The target is a WYL domain-containing protein from Microvirga.

Target sequence: MTDGEAFFHGSQIYDPVAVLRRDDEILYVARVGMKASRQFMILTPSGEPAWPHEPLGSLSDVAWALRAHTWHLVTPEPMGGSAQQAKTLARLLTERT

Starting binder sequence: QSLAENAIGIAKFLIRKAKKAKKGREELIRVSKEAIKEAKKDPKLAEEIIEELKFAYKEFRKAQ

Predicted starting complex, target first:
Amino acid sequence: MTDGEAFFHGSQIYDPVAVLRRDDEILYVARVGMKASRQFMILTPSGEPAWPHEPLGSLSDVAWALRAHTWHLVTPEPMGGSAQQAKTLARLLTERT
Amino acid sequence: QSLAENAIGIAKFLIRKAKKAKKGREELIRVSKEAIKEAKKDPKLAEEIIEELKFAYKEFRKAQ
């Protein structure tokens, strides 16, 4: 996942939205390309699902999952022209609710 | 969700992606439309159809 373009991993296609970086850890957030991009996945650099290891139905769910492991301390960087969704995720990560 | 439904979803996604491109879009659209027809006609071929979509997308990306 080096250029922000949609990519296959296994039998799934992912369309990157944002990358989160801290020290030597990286996570990607991507739309799942099977449906009208209403599902997201948190991915490792190898393209494998990261916790919670399942599709998430909204950026709010993504933010919740990321906060559970303190990723809310990181500002997501947009990928693939997804600046608005990356900004939405950043806002959701900094909200207290 | 079955593999056949997965193949159809991927193909529809690739059609939308291809329509935004300036190069190589017609072949990806053609292959993706055919994939939808094939997956509906013979769902058992879903894995093979997904591999064809992977190849078509790889060629599309090379053309960019």

All structures and binding effects described here are predicted by computation, and none has been measured.

## Mutant 1

The binder changes F to H at position 13 and K to E at 17, both in helix 1, and Y to F at 57 in helix 3. F13 rests on target A6, I13, D15 and G33, K17 forms salt bridges with target E5 and D15, and Y57 contacts target F8 and hydrogen-bonds to the A6 backbone.

Predicted affinity falls, and no reliable pose emerges. An acid facing acids and the missing tyrosine hydroxyl are both plausible causes.

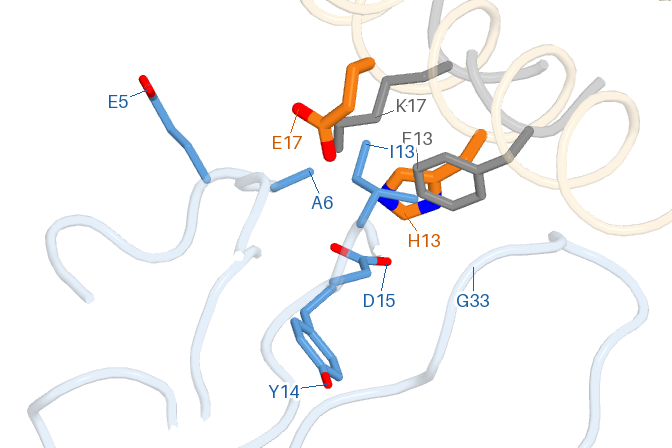
F13H and K17E near target E5, I13 and D15, with old side chains gray, new ones orange and target residues blue. Here and below, any dashes link polar atoms that lie close in one sampled model; the description keeps to bonds found in a majority of the models.

## Mutant 2

The substitutions are I to G at position 10, which lies against target F8 and I13, and R to Q at 61, which pairs with target D3 and touches E5.

Predicted affinity falls, leaving the binder's placement uncertain. Hydrophobic contact and a salt bridge go together, so neither can be singled out.

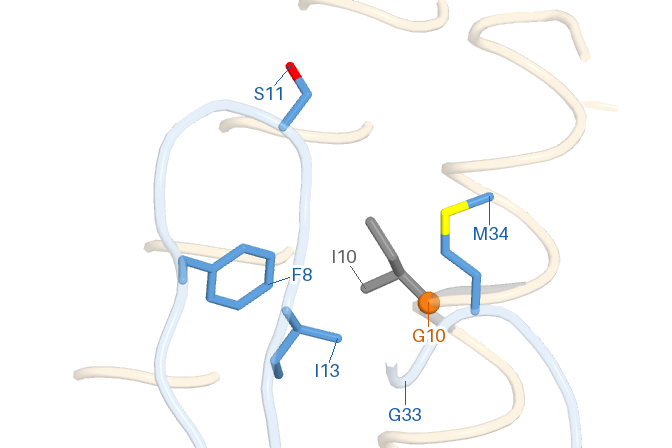
I10G overlaid on the earlier pose, near target F8 and I13.

## Mutant 3

Here R goes to M at position 16 and L to V at 53. The old side chains only graze target K35 and F8, respectively.

The result is a fall in predicted affinity, without a dependable pose. Such faint contacts do not explain it.

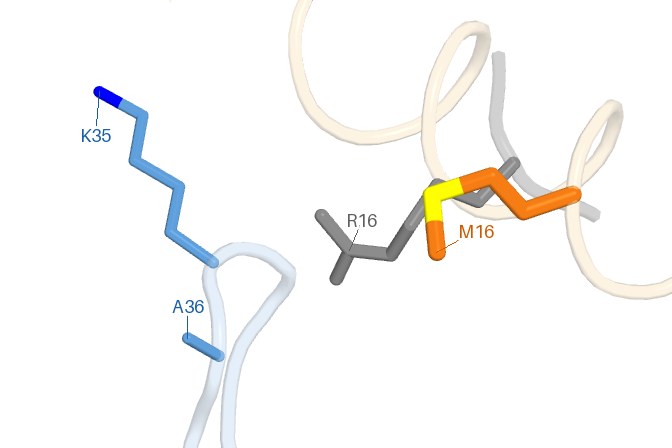
R16M beside target K35 and A36.

## Mutant 4

N to Y at position 6 replaces a residue that hydrogen-bonds to the target's S11 backbone and touches M34. R to M at 61 replaces the partner of target D3.

Predicted affinity falls, and the complex is poorly defined. Tyrosine may be too bulky for the place where asparagine's small amide sits, though position 61 could contribute.

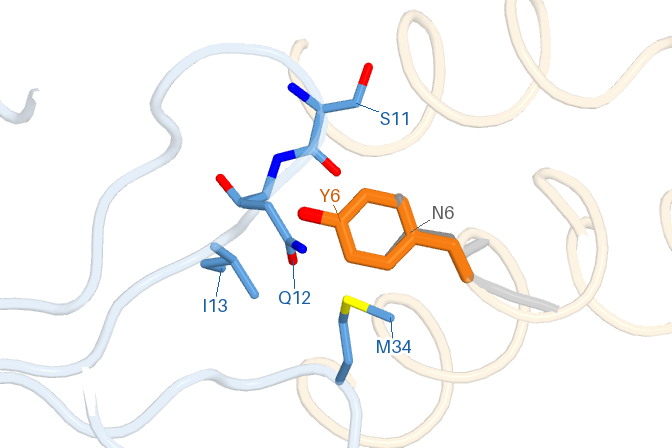
N6Y overlaid on the earlier pose, near target S11 and M34.

## Mutant 5

This mutant has K to N at position 17 and R to F at 61. The old residues reach the target's acids, E5 and D15 from the lysine and D3 from the arginine.

With both changed, predicted affinity falls and the pose is unresolved. The acidic patch probably favors a positive partner somewhere along it.

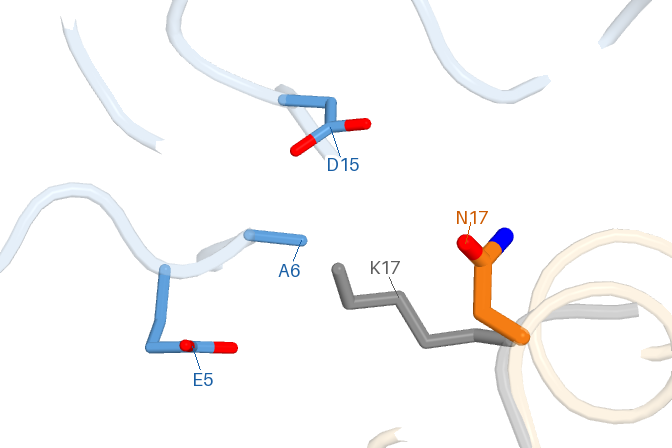
K17N overlaid on the earlier pose, near target E5 and D15.

## Mutant 6

Helix 1 takes G to D at position 9 and I to T at 10. G9 brushes target G33 and M34, and I10 leans on target F8 and I13.

Predicted affinity rises, and this becomes the working design. D9 meets target K35, while T10 keeps isoleucine's partners. Binder F13 trades G33 for M34, L14 reaches target I13, R61 bonds to the A6 backbone, and Q1 leaves M34. An acid near the target's lysine may help, although neither substitution is tested alone.

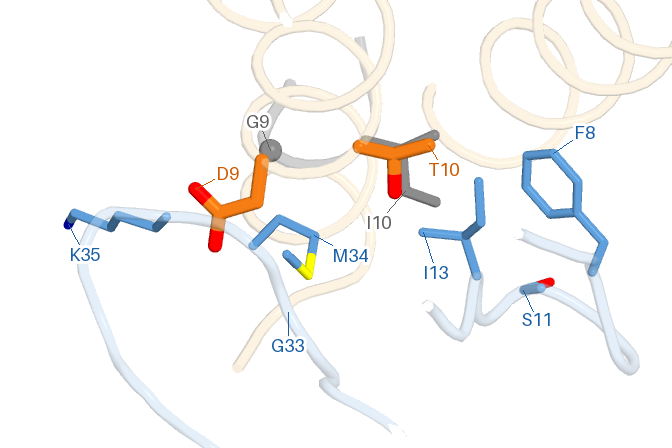
I10T and G9D near target F8, I13 and K35.

## Mutant 7

Next come F to M at position 13 and R to Q at 16. F13 covers target A6, I13, D15 and M34, and R16 now hydrogen-bonds to the M34 backbone.

Predicted affinity falls sharply, with no trustworthy pose. Flexible methionine may fit less well, or glutamine may be too short to hold arginine's bond.

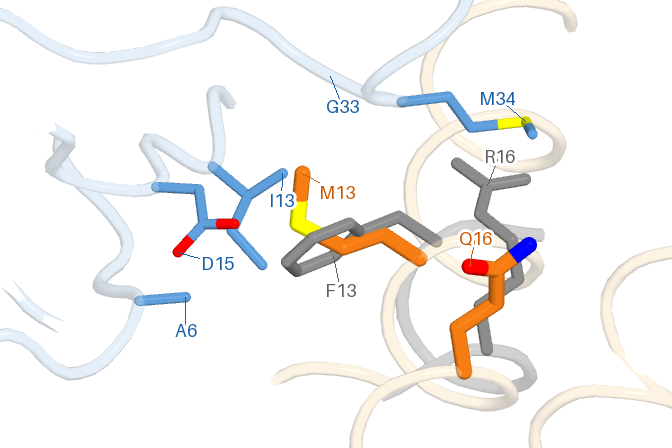
F13M and R16Q near target I13, D15 and M34.

## Mutant 8

The binder changes L to Y at positions 3 and 14. L3 skims target S11, and L14 sits against target I13.

There is a large fall in predicted affinity, and the binder finds no clear position. The larger rings may crowd the interface or the binder's own helices.

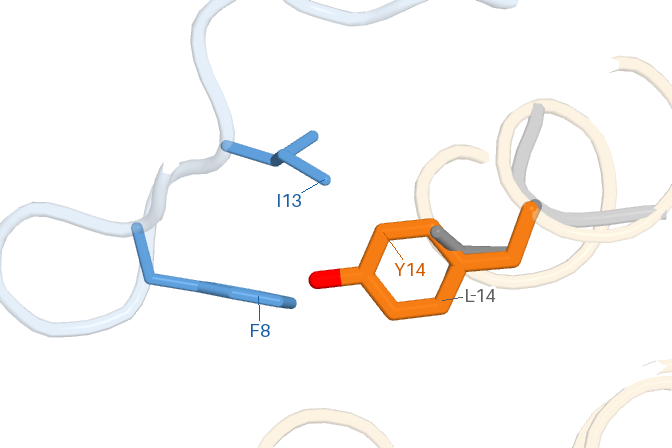
L14Y overlaid on the earlier pose, near target F8 and I13.

## Mutant 9

The substitutions are K to Q at position 17, K to G at 54 and Y to W at 57. K17 pairs with target E5. K54 and Y57 both contact target F8 and bond to the backbone at G10 and A6, respectively.

Predicted affinity falls steeply, and the pose is undetermined. Losing a charge while disturbing helix 3's hold around F8 is a likely reason.

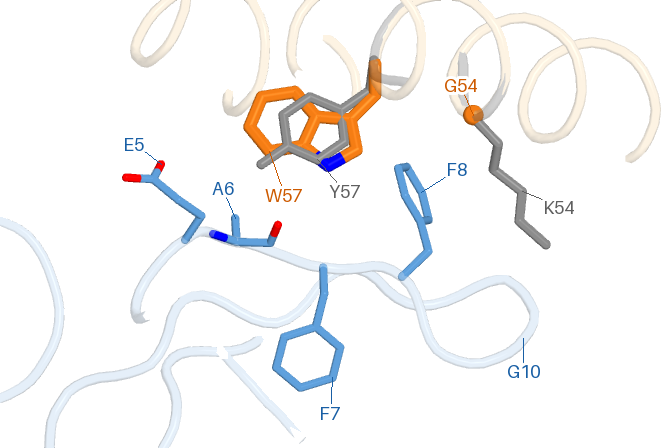
Y57W and K54G overlaid on the earlier pose, near target A6, F8 and G10.

## Mutant 10

R to L at position 16 accompanies K to E at 54. R16 bonds to the target's M34 backbone, and K54 to its G10 backbone while lying along F8.

Predicted affinity falls. L16 has no lasting target contact, and E54 keeps only F8. Neither new side chain can donate a hydrogen bond, which may account for the decline.

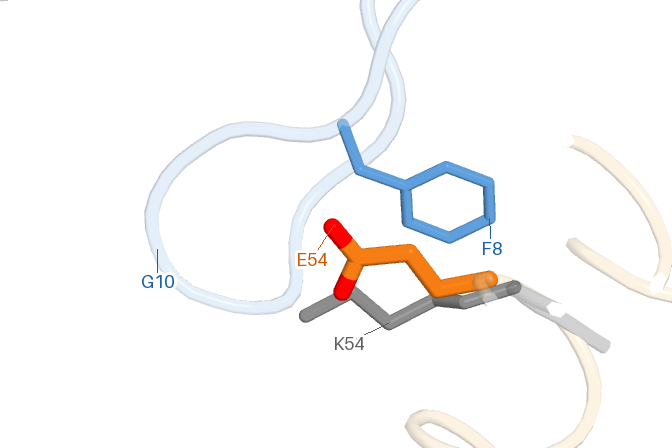
K54E beside target F8 and G10.

## Mutant 11

Helix 3 takes L to S at position 53, K to R at 54 and Y to F at 57. All three old residues touch target F8, L53 only lightly, and K54 and Y57 also bond to the target backbone.

Predicted affinity falls a long way, with no settled pose. Retaining a charge and a ring is insufficient here, perhaps because the backbone bonds need lysine's geometry and tyrosine's hydroxyl.

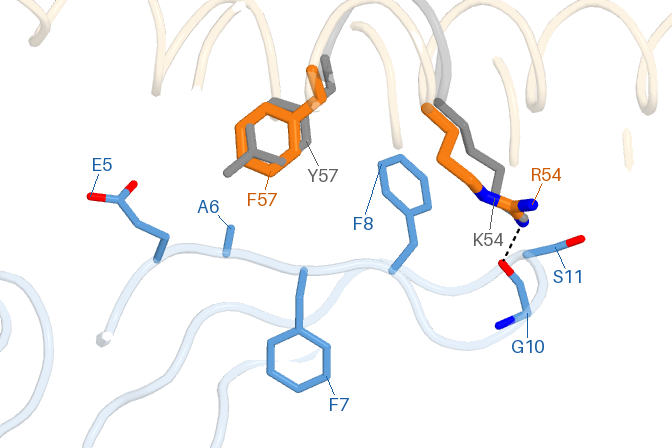
Y57F and K54R near target A6, F8 and G10.

## Mutant 12

This mutant has D to Q at position 9, next to target K35, and F to I at 13, over target A6, I13, D15 and M34.

The fall in predicted affinity is large, and the placement is unreliable. Removing the acid near K35 may matter, but the change of shape at 13 cannot be separated from it.

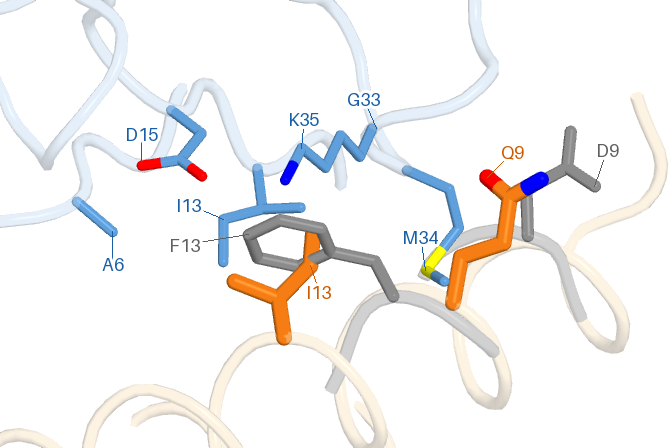
F13I and D9Q near target I13, M34 and K35.

## Mutant 13

The substitutions are K to E at position 12 in helix 1 and E to Q at 48 in helix 3. Neither old residue contacts the target consistently.

Predicted affinity rises, and both carry forward. E12 forms a salt bridge with target K35, while Q48 stays off the interface. The charge reversal is the likelier cause, since it turns possible repulsion into attraction.

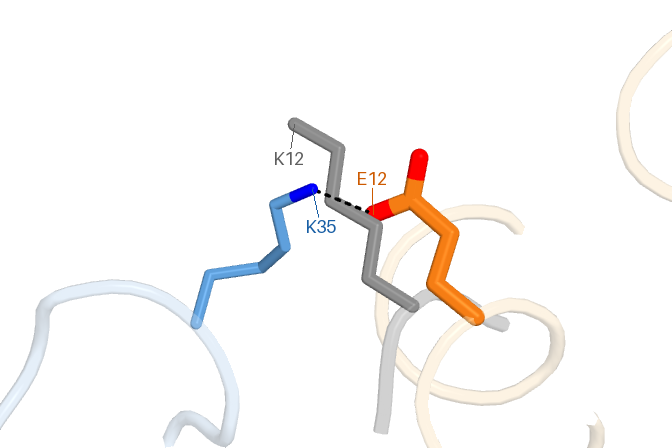
K12E beside target K35.

## Mutant 14

The binder changes F to V at position 13, E to N at 34 in helix 2, and F to K at 55 in helix 3. Only F13 has regular target contacts, with A6, I13, D15 and M34.

Predicted affinity rises sharply, giving a new working design in a shifted pose. V13 touches target I13, D15, R31 and G33, while N34 and K55 remain uninvolved. Binder Q1 bonds to target R38, and N6 bonds to S11 itself instead of its backbone. K17 loses its salt bridge to E5, and Y57 leaves F8.

Compact valine may let helix 1 settle differently. However, the slightly larger isoleucine appeared in a much poorer mutant, and the other two substitutions may share the credit.

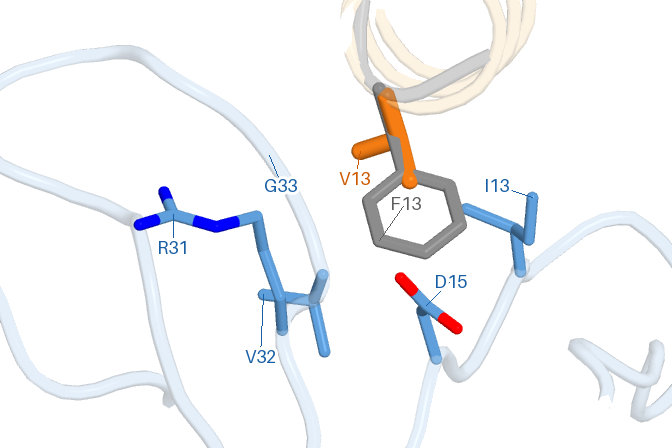
F13V near target I13, R31 and G33, with the old binder overlaid on the new pose.

## Mutant 15

Here T goes to G at position 10 and R to E at 61. T10 contacts target F8 and I13, and R61 now forms a salt bridge with target E5.

Predicted affinity rises, so both are kept. G10 just grazes I13, and E61 lies against E5 despite their like charges. Binder N6 rests on S11 and gains a bond to Q12, V13 moves from I13 and D15 toward V32, and D9 loses a salt bridge to R38.

These contacts do not readily explain the gain. Glycine at 10 was also part of mutant 2, so its effect may depend on the pose or the accompanying substitution.

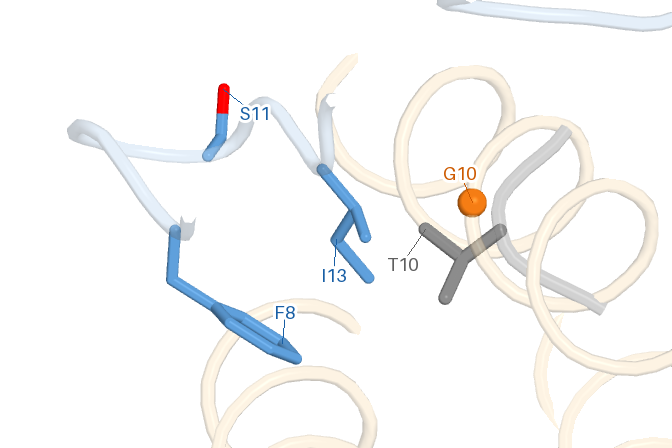
T10G near target F8, S11 and I13.

## Mutant 16

D to E at position 9 accompanies K to F at 54. D9 touches target G33 and pairs with K35, and K54 lies along target F8.

Predicted affinity falls heavily, and no pose is well supported. The charge at 9 is preserved, suggesting trouble from its extra length or from the rigid ring at 54.

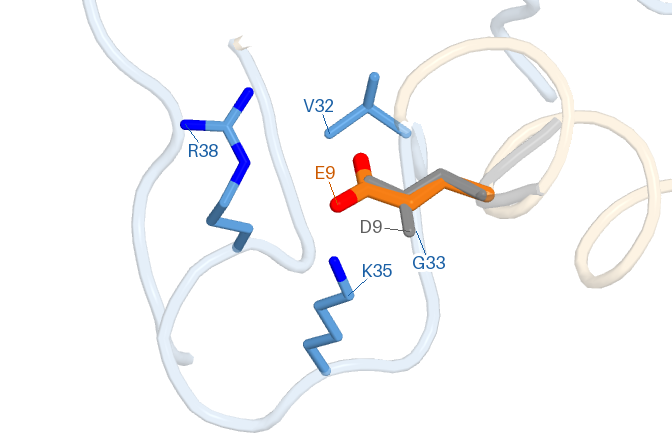
D9E overlaid on the earlier pose, near target G33, K35 and R38.

## Mutant 17

The substitutions are G to T at position 10, K to E at 40 in helix 2, and L to Q at 53. G10 brushes target I13, L53 presses against it, and K40 has no regular target partner.

Predicted affinity holds about level, and the working design stays. T10 regains F8 and I13, while E40 and Q53 make no steady contact. Binder D9 recovers R38, and V13 returns from V32 to I13 and D15, but N6 loses Q12 and Y57 loses F8. Gains and losses may cancel.

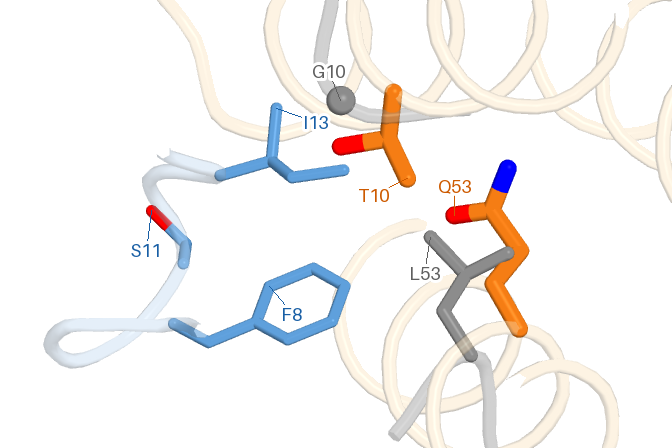
G10T and L53Q near target F8 and I13.

## Mutant 18

This mutant has D to Y at position 9, which touches target G33 and pairs with K35, and I to N at 50, which rests on target S11.

Predicted affinity falls markedly, leaving the pose in doubt. Tyrosine gives up the salt bridge and may crowd the loop, while asparagine offers less nonpolar surface.

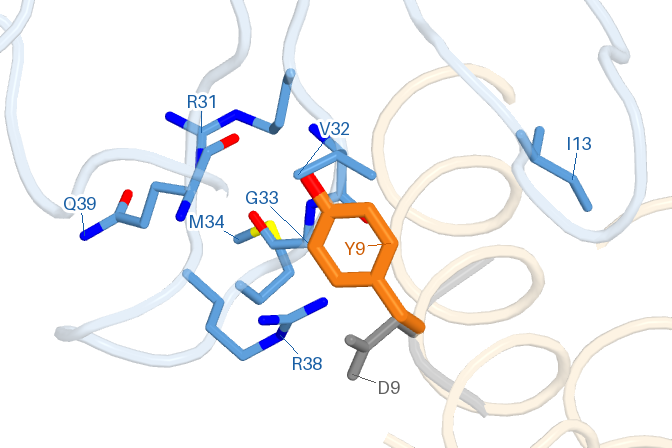
D9Y overlaid on the earlier pose, near target G33, M34 and R38.

## Mutant 19

Helix 1 takes R to I at position 16 and K to T at 20. R16 lies against target M34 and R31, despite the latter's like charge, and K20 lightly touches target S82 and Q85.

Predicted affinity falls substantially, with no convincing pose. Arginine's reach may outweigh the repulsion, and two beta-branched residues may also weaken the helix.

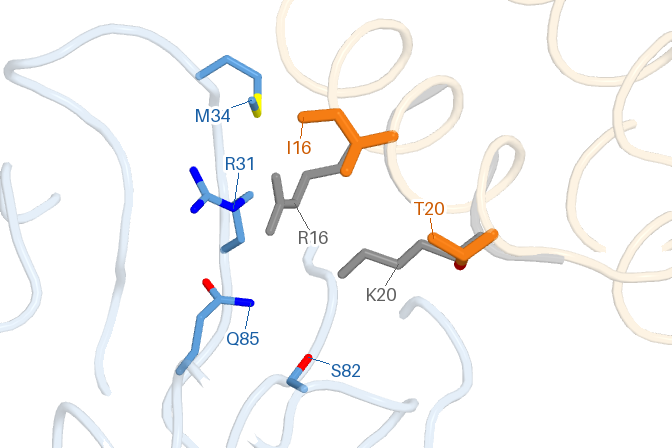
R16I and K20T overlaid on the earlier pose, near target R31, M34, S82 and Q85.

## The final design

Mutant 15 is the best overall, with a confidently modelled interface and predicted affinity far above the start. It carries G9D, I10G, K12E, F13V, E34N, E48Q, F55K and R61E.

Final binder sequence: QSLAENAIDGAEVLIRKAKKAKKGREELIRVSKNAIKEAKKDPKLAEQIIEELKKAYKEFEKAQ

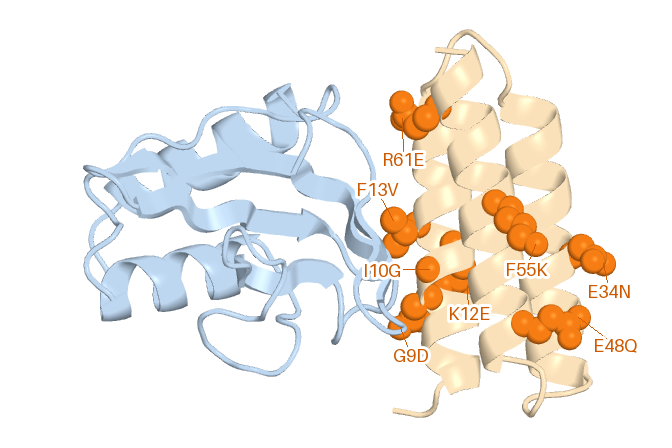
The final complex, with the target pale blue, the binder pale orange and side chains that differ from the start as orange spheres.

## What the target wants

Because substitutions always came in groups, each preference is an inference. On binder helix 1, the predictions favor acids toward the target's K35 loop: a short aspartate at 9 for the salt bridge, and glutamate at 12, which ends up against M34. They favor valine at 13 against target R31, V32 and G33, and lysine at 17 for target D15. Binder N6 bonds to target S11 and Q12, Q1 bonds to R38, L14 covers I13, and the long R16 spans R31 and M34.

On helix 3, they favor isoleucine at 50 against target S11, lysine at 54 along F8, and tyrosine at 57 to contact F8 and bond to the A6 backbone. Positions 10, 53 and 61 look more flexible: glycine or threonine can serve at 10, glutamine is tolerated at 53 alongside threonine at 10, and 61 need not be positive.

The predictions argue against placing tyrosine at 6, 9 or 14, lengthening D9, or replacing R16, K17, K54 or Y57. Every mutant that did so had lower predicted affinity.